Antibody Fv variants against a Yersiniaceae carrier domain-containing protein

The target, a carrier domain-containing protein from Yersiniaceae: MALLSLDALTEIIRHYFISSDKSLPEAFNVDTDLFSSGLLDSLNTVEFVIYLEETLNKEIHIGDFSISAIKNINSVYDSYILEQAEG

The starting Fv, numbered sequentially along each chain: VH: QVQLVQSGAEVKKPGSSVKVSCKASGYISTVTTTHWVRQAPGQGLEWIGYIVTTVGFTEYNQNFKDKATITADESTNTAYMELSSLRSEDTAFYFCARVDFDSEYWGQGTTVTVSS VL: DIQLTQSPSSLSASVGDRVTMSCKSSQSDKNKKRAKRQVAWYQQKPGKAPKLLIYWTSKRASGVPSRFSGSGSGTDFTLTISSLQPEDIATYYCHQNYYGHTFGGGTKLEIK

The predicted pose of the binder on its target:
């Protein structure tokens, strides 16, 4: 329905962290800061980006990668779903 | 190219149930969503719900929470929608759609007719 | 709960005409960036499944002719066909996926 929704992306990412034995904040939502919440750190960020590439069936150029693009689910959606308009 | 083929037309009695299938062929990305949409004769489109494949998460339109159950079988690339407690107002065309970040594919539709 | 109100419910035009139809949302996304990209448009021909024409308010789906364009922001969105062709006879639905999923009631386009 009008391509992948923000709600669907949220559940995909929620599942990733639960499957990684992470404890989600009680108010986990699209604005949750993935770094300050402890879900992401310098050690697992590359794994998360690889997961996004596989899940979205989309190459994310590591050279153009930005921590701000994965700060929260809104940023992931805006950076990798909405702003990846070509053609 | 992905193609979606839905199961054939169904004629059902009130109070019974029906299970419509939606089989995908061709290349399919690892994670997609499959949506179900209905259209009563001469009426508009109504969203029923979706499933996120591989994750198994489902979400439903509130009007369908007690009516529809959406499932998927990844080994056969098939999604299912079961409608329970059928009533005459459930008579409609039912479509499936597979959706990823840049592509959307629709099935041909399945007619479900509920009559006594 | 988001409602999408389409107008007009039906529209009659001649080949070559510029055609415009409207979709109004009962709410707008609080995020201004997403609010500009809130709506999609579907084309449905009789006896066929819907086809995605426009997503993110103004982005044409693959293979959609350039005569189709979308615009809008806030709660008001528009689909435009710059030069109507015979094959554009269809019912057009707007759709949002900002809060759940909602279709508008449709605009039926006919040739005079």

All structures and effects on binding described here were computed, not measured.

Round 1. VL Tyr55→His and VL Gly100→Tyr were tried on the starting design, the first baseline. Framework Tyr55 had packed against target Leu3, while Gly100, in CDR-L3, only grazed target Asp7. Predicted affinity was lower. The variant had no reliable pose, so weaker packing on the leucine and crowding around the former glycine were both just possibilities.

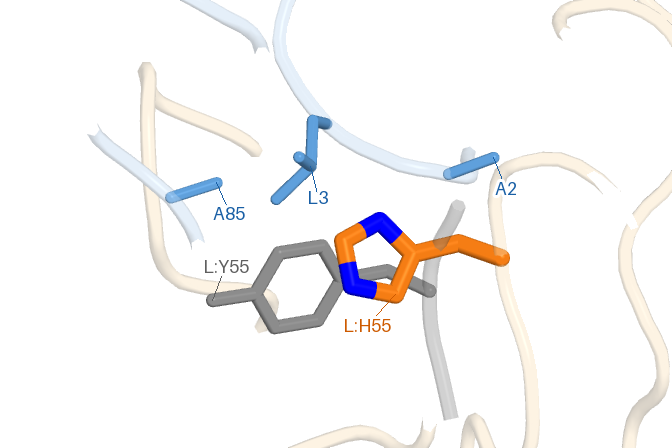
VL Tyr55→His near target Ala2, Leu3 and Ala85, with the old side chain gray, the new one orange and target residues blue. Dashes in these pictures mark polar contacts in a single prediction; the text goes by what most predictions agree on, which may be fewer bonds.

Round 2. VH Glu104→Gln was paired with VL Gly100→Tyr, again next to target Asp7. The CDR-H3 glutamate had hydrogen-bonded to the backbone of target Ala2. The pair ranked far worse and could not be placed with confidence. A neutral amide accepts hydrogen bonds less strongly than a carboxylate, which may have added to any cost of the tyrosine.

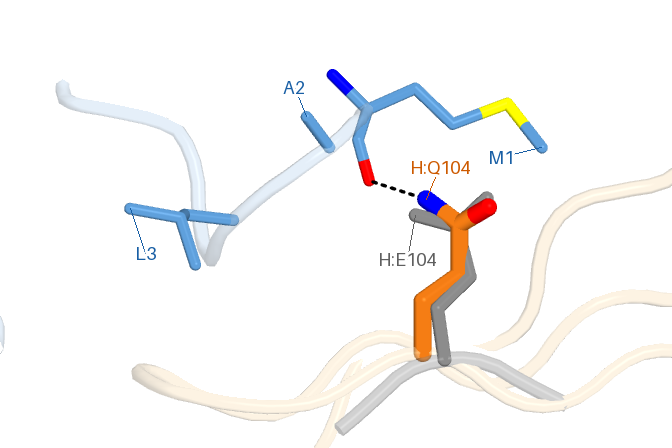
VH Glu104→Gln beside target Met1, Ala2 and Leu3.

Round 3. VH Asp102→Gly removed a CDR-H3 side chain that merely brushed target Leu3. VL Asn97→His replaced a CDR-L3 residue that hydrogen-bonded to the target Met1 backbone and packed on Ser5. By the model, this variant was less likely to bind. Its pose was uncertain, but the larger histidine may have fitted poorly where asparagine met the backbone.

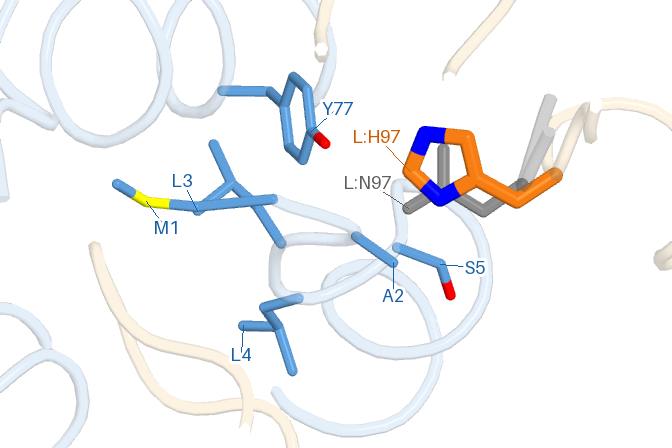
VL Asn97→His with target residues Met1 through Ser5 and Tyr77.

Round 4. VH Glu59→Tyr took a CDR-H2 negative charge away from the like-charged target Asp7, and VH Asp102→Trp enlarged the residue skimming target Leu3. Predicted affinity was essentially unchanged, and the baseline stayed. The tyrosine hardly reached Asp7, and the tryptophan only grazed target Leu3, Tyr80 and Ile81. Neither ring appeared to find substantial packing.

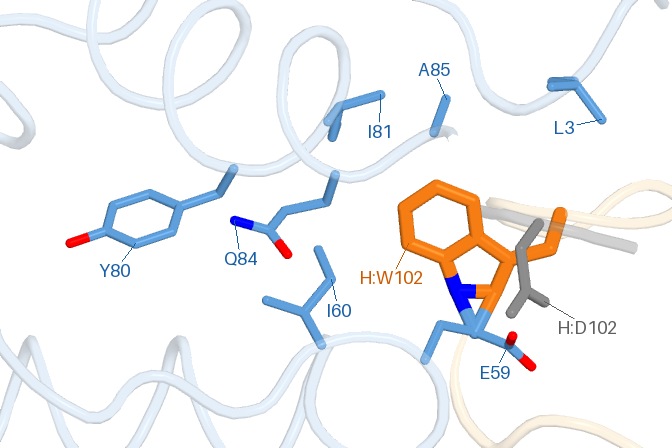
VH Asp102→Trp near target Leu3, Tyr80 and Ile81.

Round 5. VH Tyr27→Leu in CDR-H1 accompanied VH Phe101→Leu, Ser103→Glu and Glu104→Pro in CDR-H3. Tyr27 had no stable target contact, Phe101 lay against target Leu56 and Lys58, Ser103 skimmed Leu3, and Glu104 bonded to the Ala2 backbone. The set was predicted to diminish binding sharply, and no dependable pose emerged. Proline cannot reproduce the glutamate's hydrogen bond and could also have bent the loop, though its share of the loss was unknown.

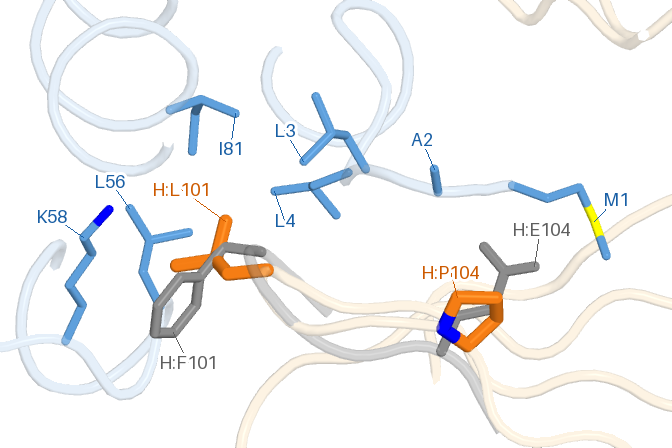
VH Phe101→Leu and Glu104→Pro with target Ala2, Leu3, Leu56 and Lys58.

Round 6. VH Tyr50→Pro and VH Phe57→Trp both altered CDR-H2. Tyr50 had packed on target Ala8 and hydrogen-bonded to its backbone, and Phe57 had rested on target Glu11. The variant ranked worse, with its placement unresolved. Proline lacks the tyrosine's ring and hydroxyl and fits badly in a β-strand, so it was a plausible cause, as was the tryptophan's extra bulk.

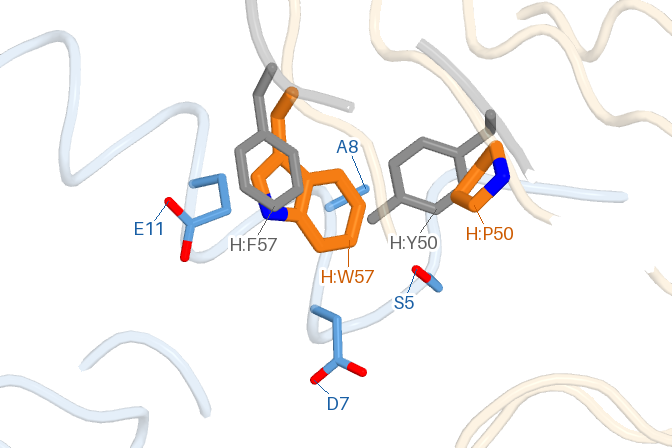
VH Tyr50→Pro and Phe57→Trp facing target Ala8 and Glu11.

Round 7. VH Glu104→Val and VL Ala40→Phe converged on target Ala2, which the glutamate held by its backbone and the CDR-L1 alanine packed against. Predicted affinity was much lower, and there was no trustworthy pose. Valine offers no side-chain hydrogen bond, and phenylalanine may have overfilled the space. Each Glu104 replacement so far had fared badly, although always alongside other changes.

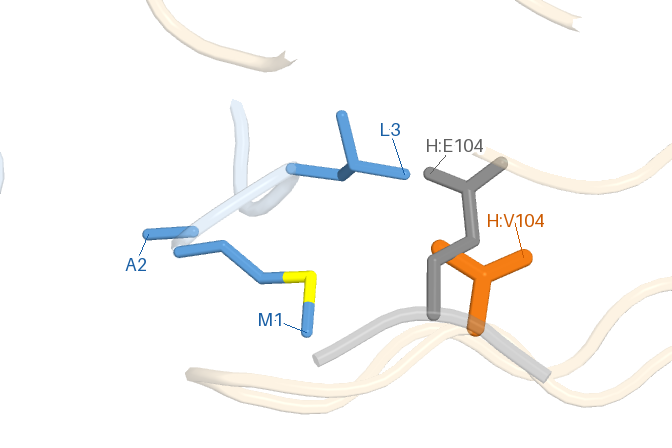
VH Glu104→Val next to target Met1, Ala2 and Leu3.

Round 8. VH Tyr50→Arg replaced the ring on target Ala8. VL Arg34→Leu replaced a CDR-L1 residue that hydrogen-bonded to target Asn74 and packed on Tyr77 and Leu82. The model judged this variant far less likely to bind and could not dock it convincingly. Putting a charge against a small nonpolar residue, or giving up the CDR-L1 arginine's reach and hydrogen bond, could have been responsible.

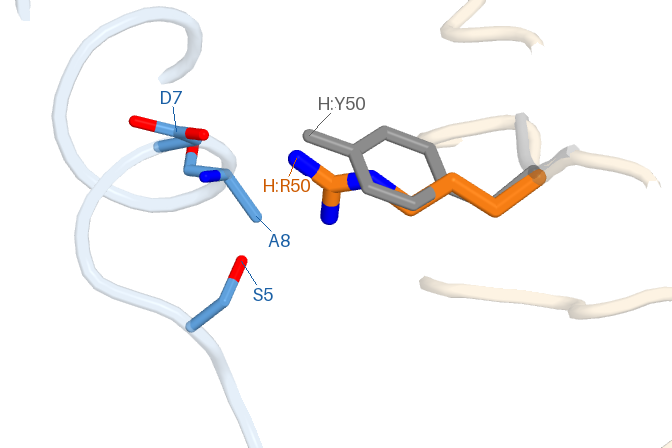
VH Tyr50→Arg, laid onto the baseline pose, near target Ser5, Asp7 and Ala8.

Round 9. VH Thr30→Pro in CDR-H1 came with VH Val52→Ile in CDR-H2. The threonine had only skirted target Glu54, and the valine had just reached target Ala8 and Ile12. Predicted affinity was higher, and this became the baseline. Pro30 packed on target Thr55, and Ile52 on Ala8, Glu11 and Ile12. VH Val31 and Glu104 gained packing on target Leu4 and Met1, respectively, while VH Tyr50 lost its hydrogen bond. Closer nonpolar contact with the target's helices probably explained the pair's gain.

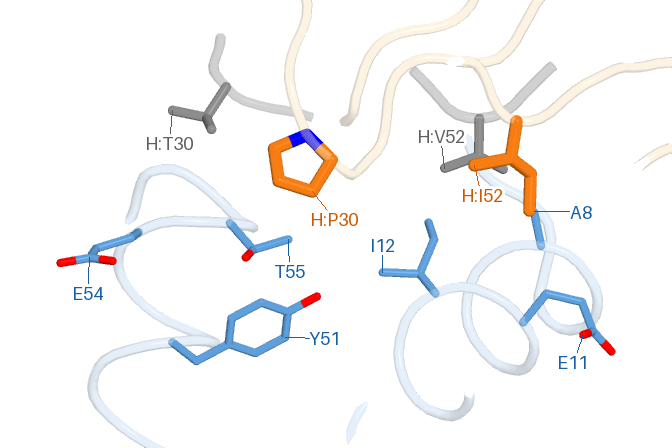
VH Thr30→Pro and Val52→Ile against target Ala8, Glu11, Ile12 and Thr55.

Round 10. VH Val55→Leu lengthened a CDR-H2 residue lying on target His15, and VL Tyr55→Lys replaced the ring on target Leu3. Together they were predicted to diminish binding. The new leucine packed on target Ile12 as well as His15, but the lysine scarcely met Leu3. Together with the histidine in round 1, this suggested that Leu3 preferred a broad, fairly nonpolar ring to a more polar partner.

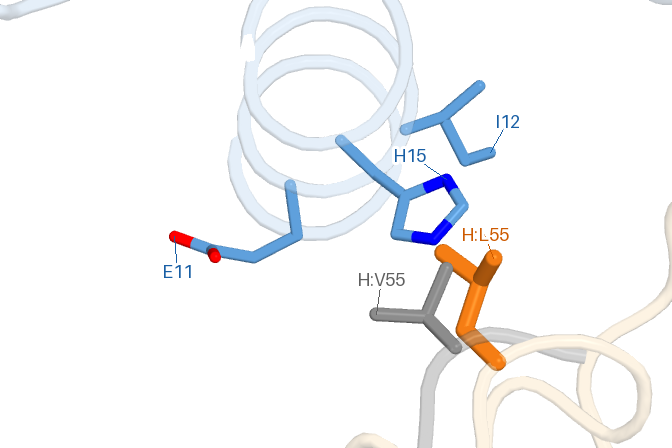
VH Val55→Leu alongside target Glu11, Ile12 and His15.

Round 11. VH Ile52→Phe and Phe57→Ile in CDR-H2 were combined with VH Asp100→His and Asp102→Phe in CDR-H3. Ile52 had packed on target Ala8, Glu11 and Ile12, and Phe57 on Glu11, while the aspartates grazed target Leu4 and Leu3, respectively. The combination ranked far worse. No firm pose was found, though a phenylalanine at VH 52 may have been too large for the space isoleucine filled.

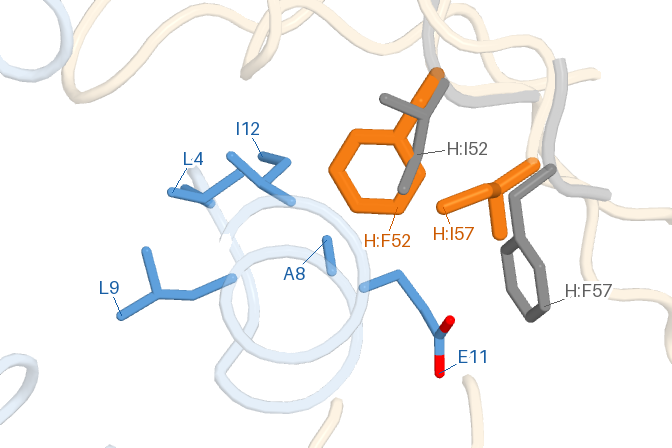
VH Ile52→Phe and Phe57→Ile, laid onto the baseline pose, by target Ala8, Glu11 and Ile12.

Round 12. VH Thr33→Ile, VH Asp100→Asn and VH Phe101→Val were made with VL Lys36→Leu. Thr33, in CDR-H1, had lightly touched target Leu4 and Ala8, and Asp100 had brushed Leu4. Phe101 by now packed on target Leu56, Ile81 and Gln84, while Lys36, in CDR-L1, had no lasting contact. These changes were predicted to boost binding, and all were carried forward. Ile33 packed on target Leu4, Asn100 made a backbone-to-backbone hydrogen bond with it, and Val101 lay against Leu56, Lys58 and Ile81. Leu36 stayed clear of the target. VH Glu104 gained a bond to the target Leu3 backbone, though VL Arg34 lost its bond to Asn74. A smaller, less charged CDR-H3 may have settled closer to the target's N-terminal segment.

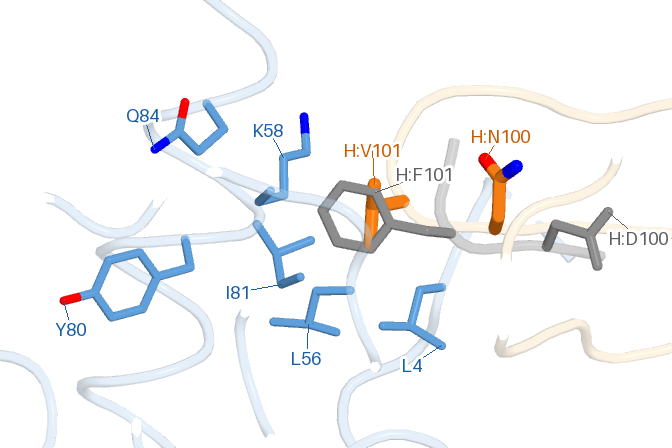
VH Asp100→Asn and Phe101→Val with target Leu4, Leu56, Lys58 and Ile81.

Round 13. VH Thr54→Tyr altered a CDR-H2 residue with no steady contact, and VH Asp102→Tyr replaced the aspartate at the edge of target Leu3. This variant ranked better and took over as the baseline. Tyr54 packed on target His15. Tyr102 packed on target Glu59, Ile60 and Ala85 and hydrogen-bonded to the Ile81 backbone. VH Val101 gained a backbone hydrogen bond to target Glu59, and VH Ser29 bonded to Asn57, although some CDR-H1 packing was lost, including that of Ile33 on Leu4. Both rings probably helped by covering new surface. Tryptophan and phenylalanine at VH 102 had appeared in variants that brought no gain, so the hydroxyl or the reshaped loop may have mattered.

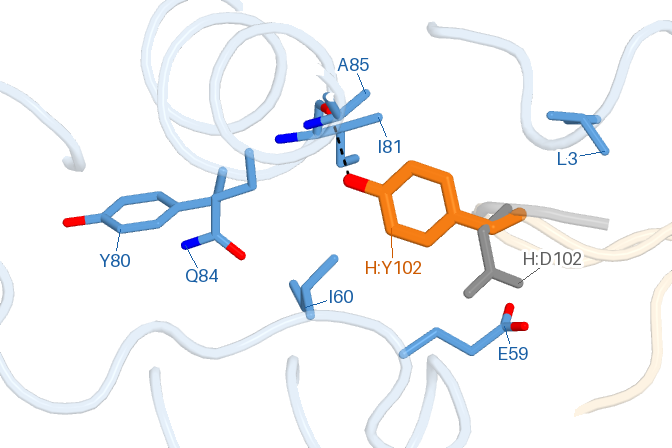
VH Asp102→Tyr among target Glu59, Ile60, Ile81 and Ala85.

Round 14. VH Asn100→Gly, Val101→Ala, Tyr102→Glu and Ser103→Trp rewrote the middle of CDR-H3. Asn100 had bonded to the target Leu4 backbone and packed on Glu59. Val101 and Tyr102 had together covered target Leu56, Glu59, Ile60, Ile81 and Ala85, and Ser103 had grazed Leu3 and Glu59. Predicted affinity was far lower. Gly100 kept the backbone bond, but Ala101 retained only Leu56, and Trp103 found little to touch. Glu102 formed a salt bridge with target Lys58 and packed on Gln84, apparently a poor trade for the lost nonpolar contact. VL Lys33 also lost its salt bridge to target Glu83.

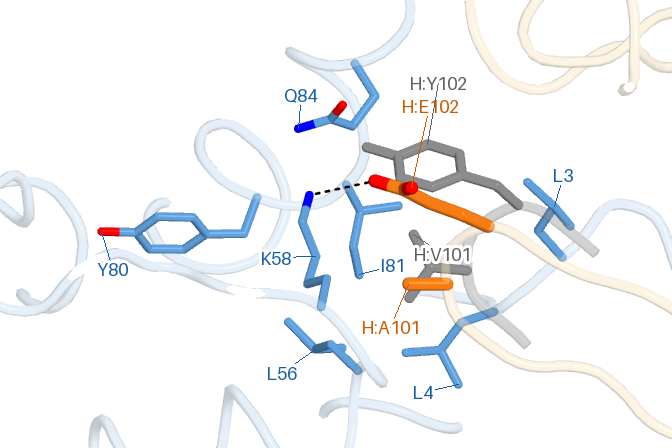
VH Val101→Ala and Tyr102→Glu near target Leu56, Lys58, Ile81 and Gln84.

Round 15. VH Val31→Ile, VH Phe57→Asn and VH Tyr102→Ile were joined by VL His101→Tyr. Val31 had packed on target Thr55, Phe57 on Glu11, and the CDR-L3 histidine on Met1, while Tyr102 bridged target Ile60 and Ile81. By the model, the result was much less likely to bind. Ile31 added target Ile12 and Tyr51, the new asparagine hydrogen-bonded to Glu11, and VL Tyr101 bonded to Ser5. However, Ile102 only skimmed target Leu3 and Asn57, and VH Tyr50 and Tyr54 came off Ala8 and His15. The lost aromatic packing seemed to outweigh the new contacts.

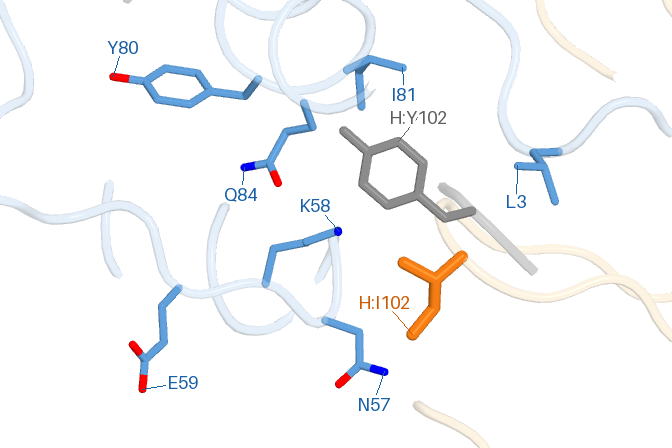
VH Tyr102→Ile with target Leu3, Asn57, Glu59 and Ile81.

Round 16. VH Val55→Leu was combined with VL Arg37→Lys, VL Lys59→Arg and VL His101→Asp. Val55 had packed on target Ile12 and His15. Arg37, in CDR-L1, had hydrogen-bonded to target Asn74, packed on Tyr77 and formed a salt bridge with Asp78. Lys59, in CDR-L2, had brushed target Glu86, and His101 had lain against Met1. The set was predicted to diminish binding greatly. Leu55 kept the valine's partners and Arg59 gained a salt bridge to target Glu86, but Lys37 held only Asp78. Asp101 bonded to the target Met1 backbone instead of packing on it, and VH Trp47 lost that methionine too. Losing the guanidinium contacts and placing a charge in the methionine's pocket were the likeliest costs.

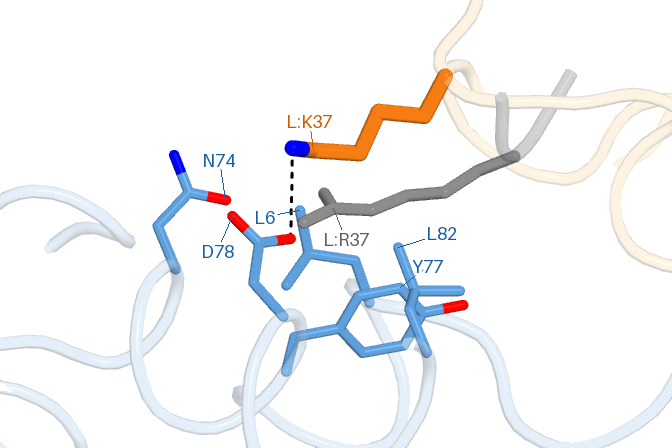
VL Arg37→Lys facing target Asn74, Tyr77 and Asp78.

The best design came from round 13. It had a confidently modelled interface and ranked far better than the start, carrying VH Thr30→Pro, Thr33→Ile, Val52→Ile, Thr54→Tyr, Asp100→Asn, Phe101→Val and Asp102→Tyr, plus VL Lys36→Leu.

Its sequence: VH: QVQLVQSGAEVKKPGSSVKVSCKASGYISPVTITHWVRQAPGQGLEWIGYIITYVGFTEYNQNFKDKATITADESTNTAYMELSSLRSEDTAFYFCARVNVYSEYWGQGTTVTVSS VL: DIQLTQSPSSLSASVGDRVTMSCKSSQSDKNKKRALRQVAWYQQKPGKAPKLLIYWTSKRASGVPSRFSGSGSGTDFTLTISSLQPEDIATYYCHQNYYGHTFGGGTKLEIK

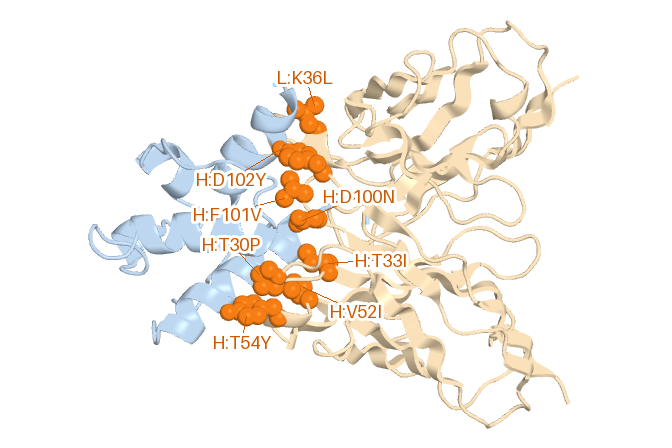
The whole final complex, with the target pale blue, the binder pale orange and side chains that differ from the start as orange spheres.

The predictions favored a binder that enclosed the target's N-terminus between its chains. Target Met1 sat in a largely nonpolar pocket that included VH His35, Val37, Trp47 and Trp106 and VL His95, His101 and Phe103. VH Glu104, VL Tyr42 and VL Asn97 hydrogen-bonded to the target backbone there, and VL Tyr55 covered target Leu3.

Around that anchor, the model favored medium aliphatic side chains at VH 52 and 55 and aromatic rings at VH 50, 54 and 57, along the target helix from Ala8 to His15. In CDR-H3 it favored valine at 101 and tyrosine at 102, reaching target Leu56, Ile60 and Ile81. Target Asp31, Asp78 and Glu83 were met by the basic VL Arg34, Arg37 and Lys33, respectively, with VL Trp56 on the nonpolar face of the C-terminal helix.

The predictions argued against replacing VH Glu104, VH Tyr50 or VL Tyr55, adding bulk or charge around target Met1 and Ala2, and trading established packing for an isolated salt bridge or hydrogen bond. Since every round combined changes, these single-position preferences remained inferences.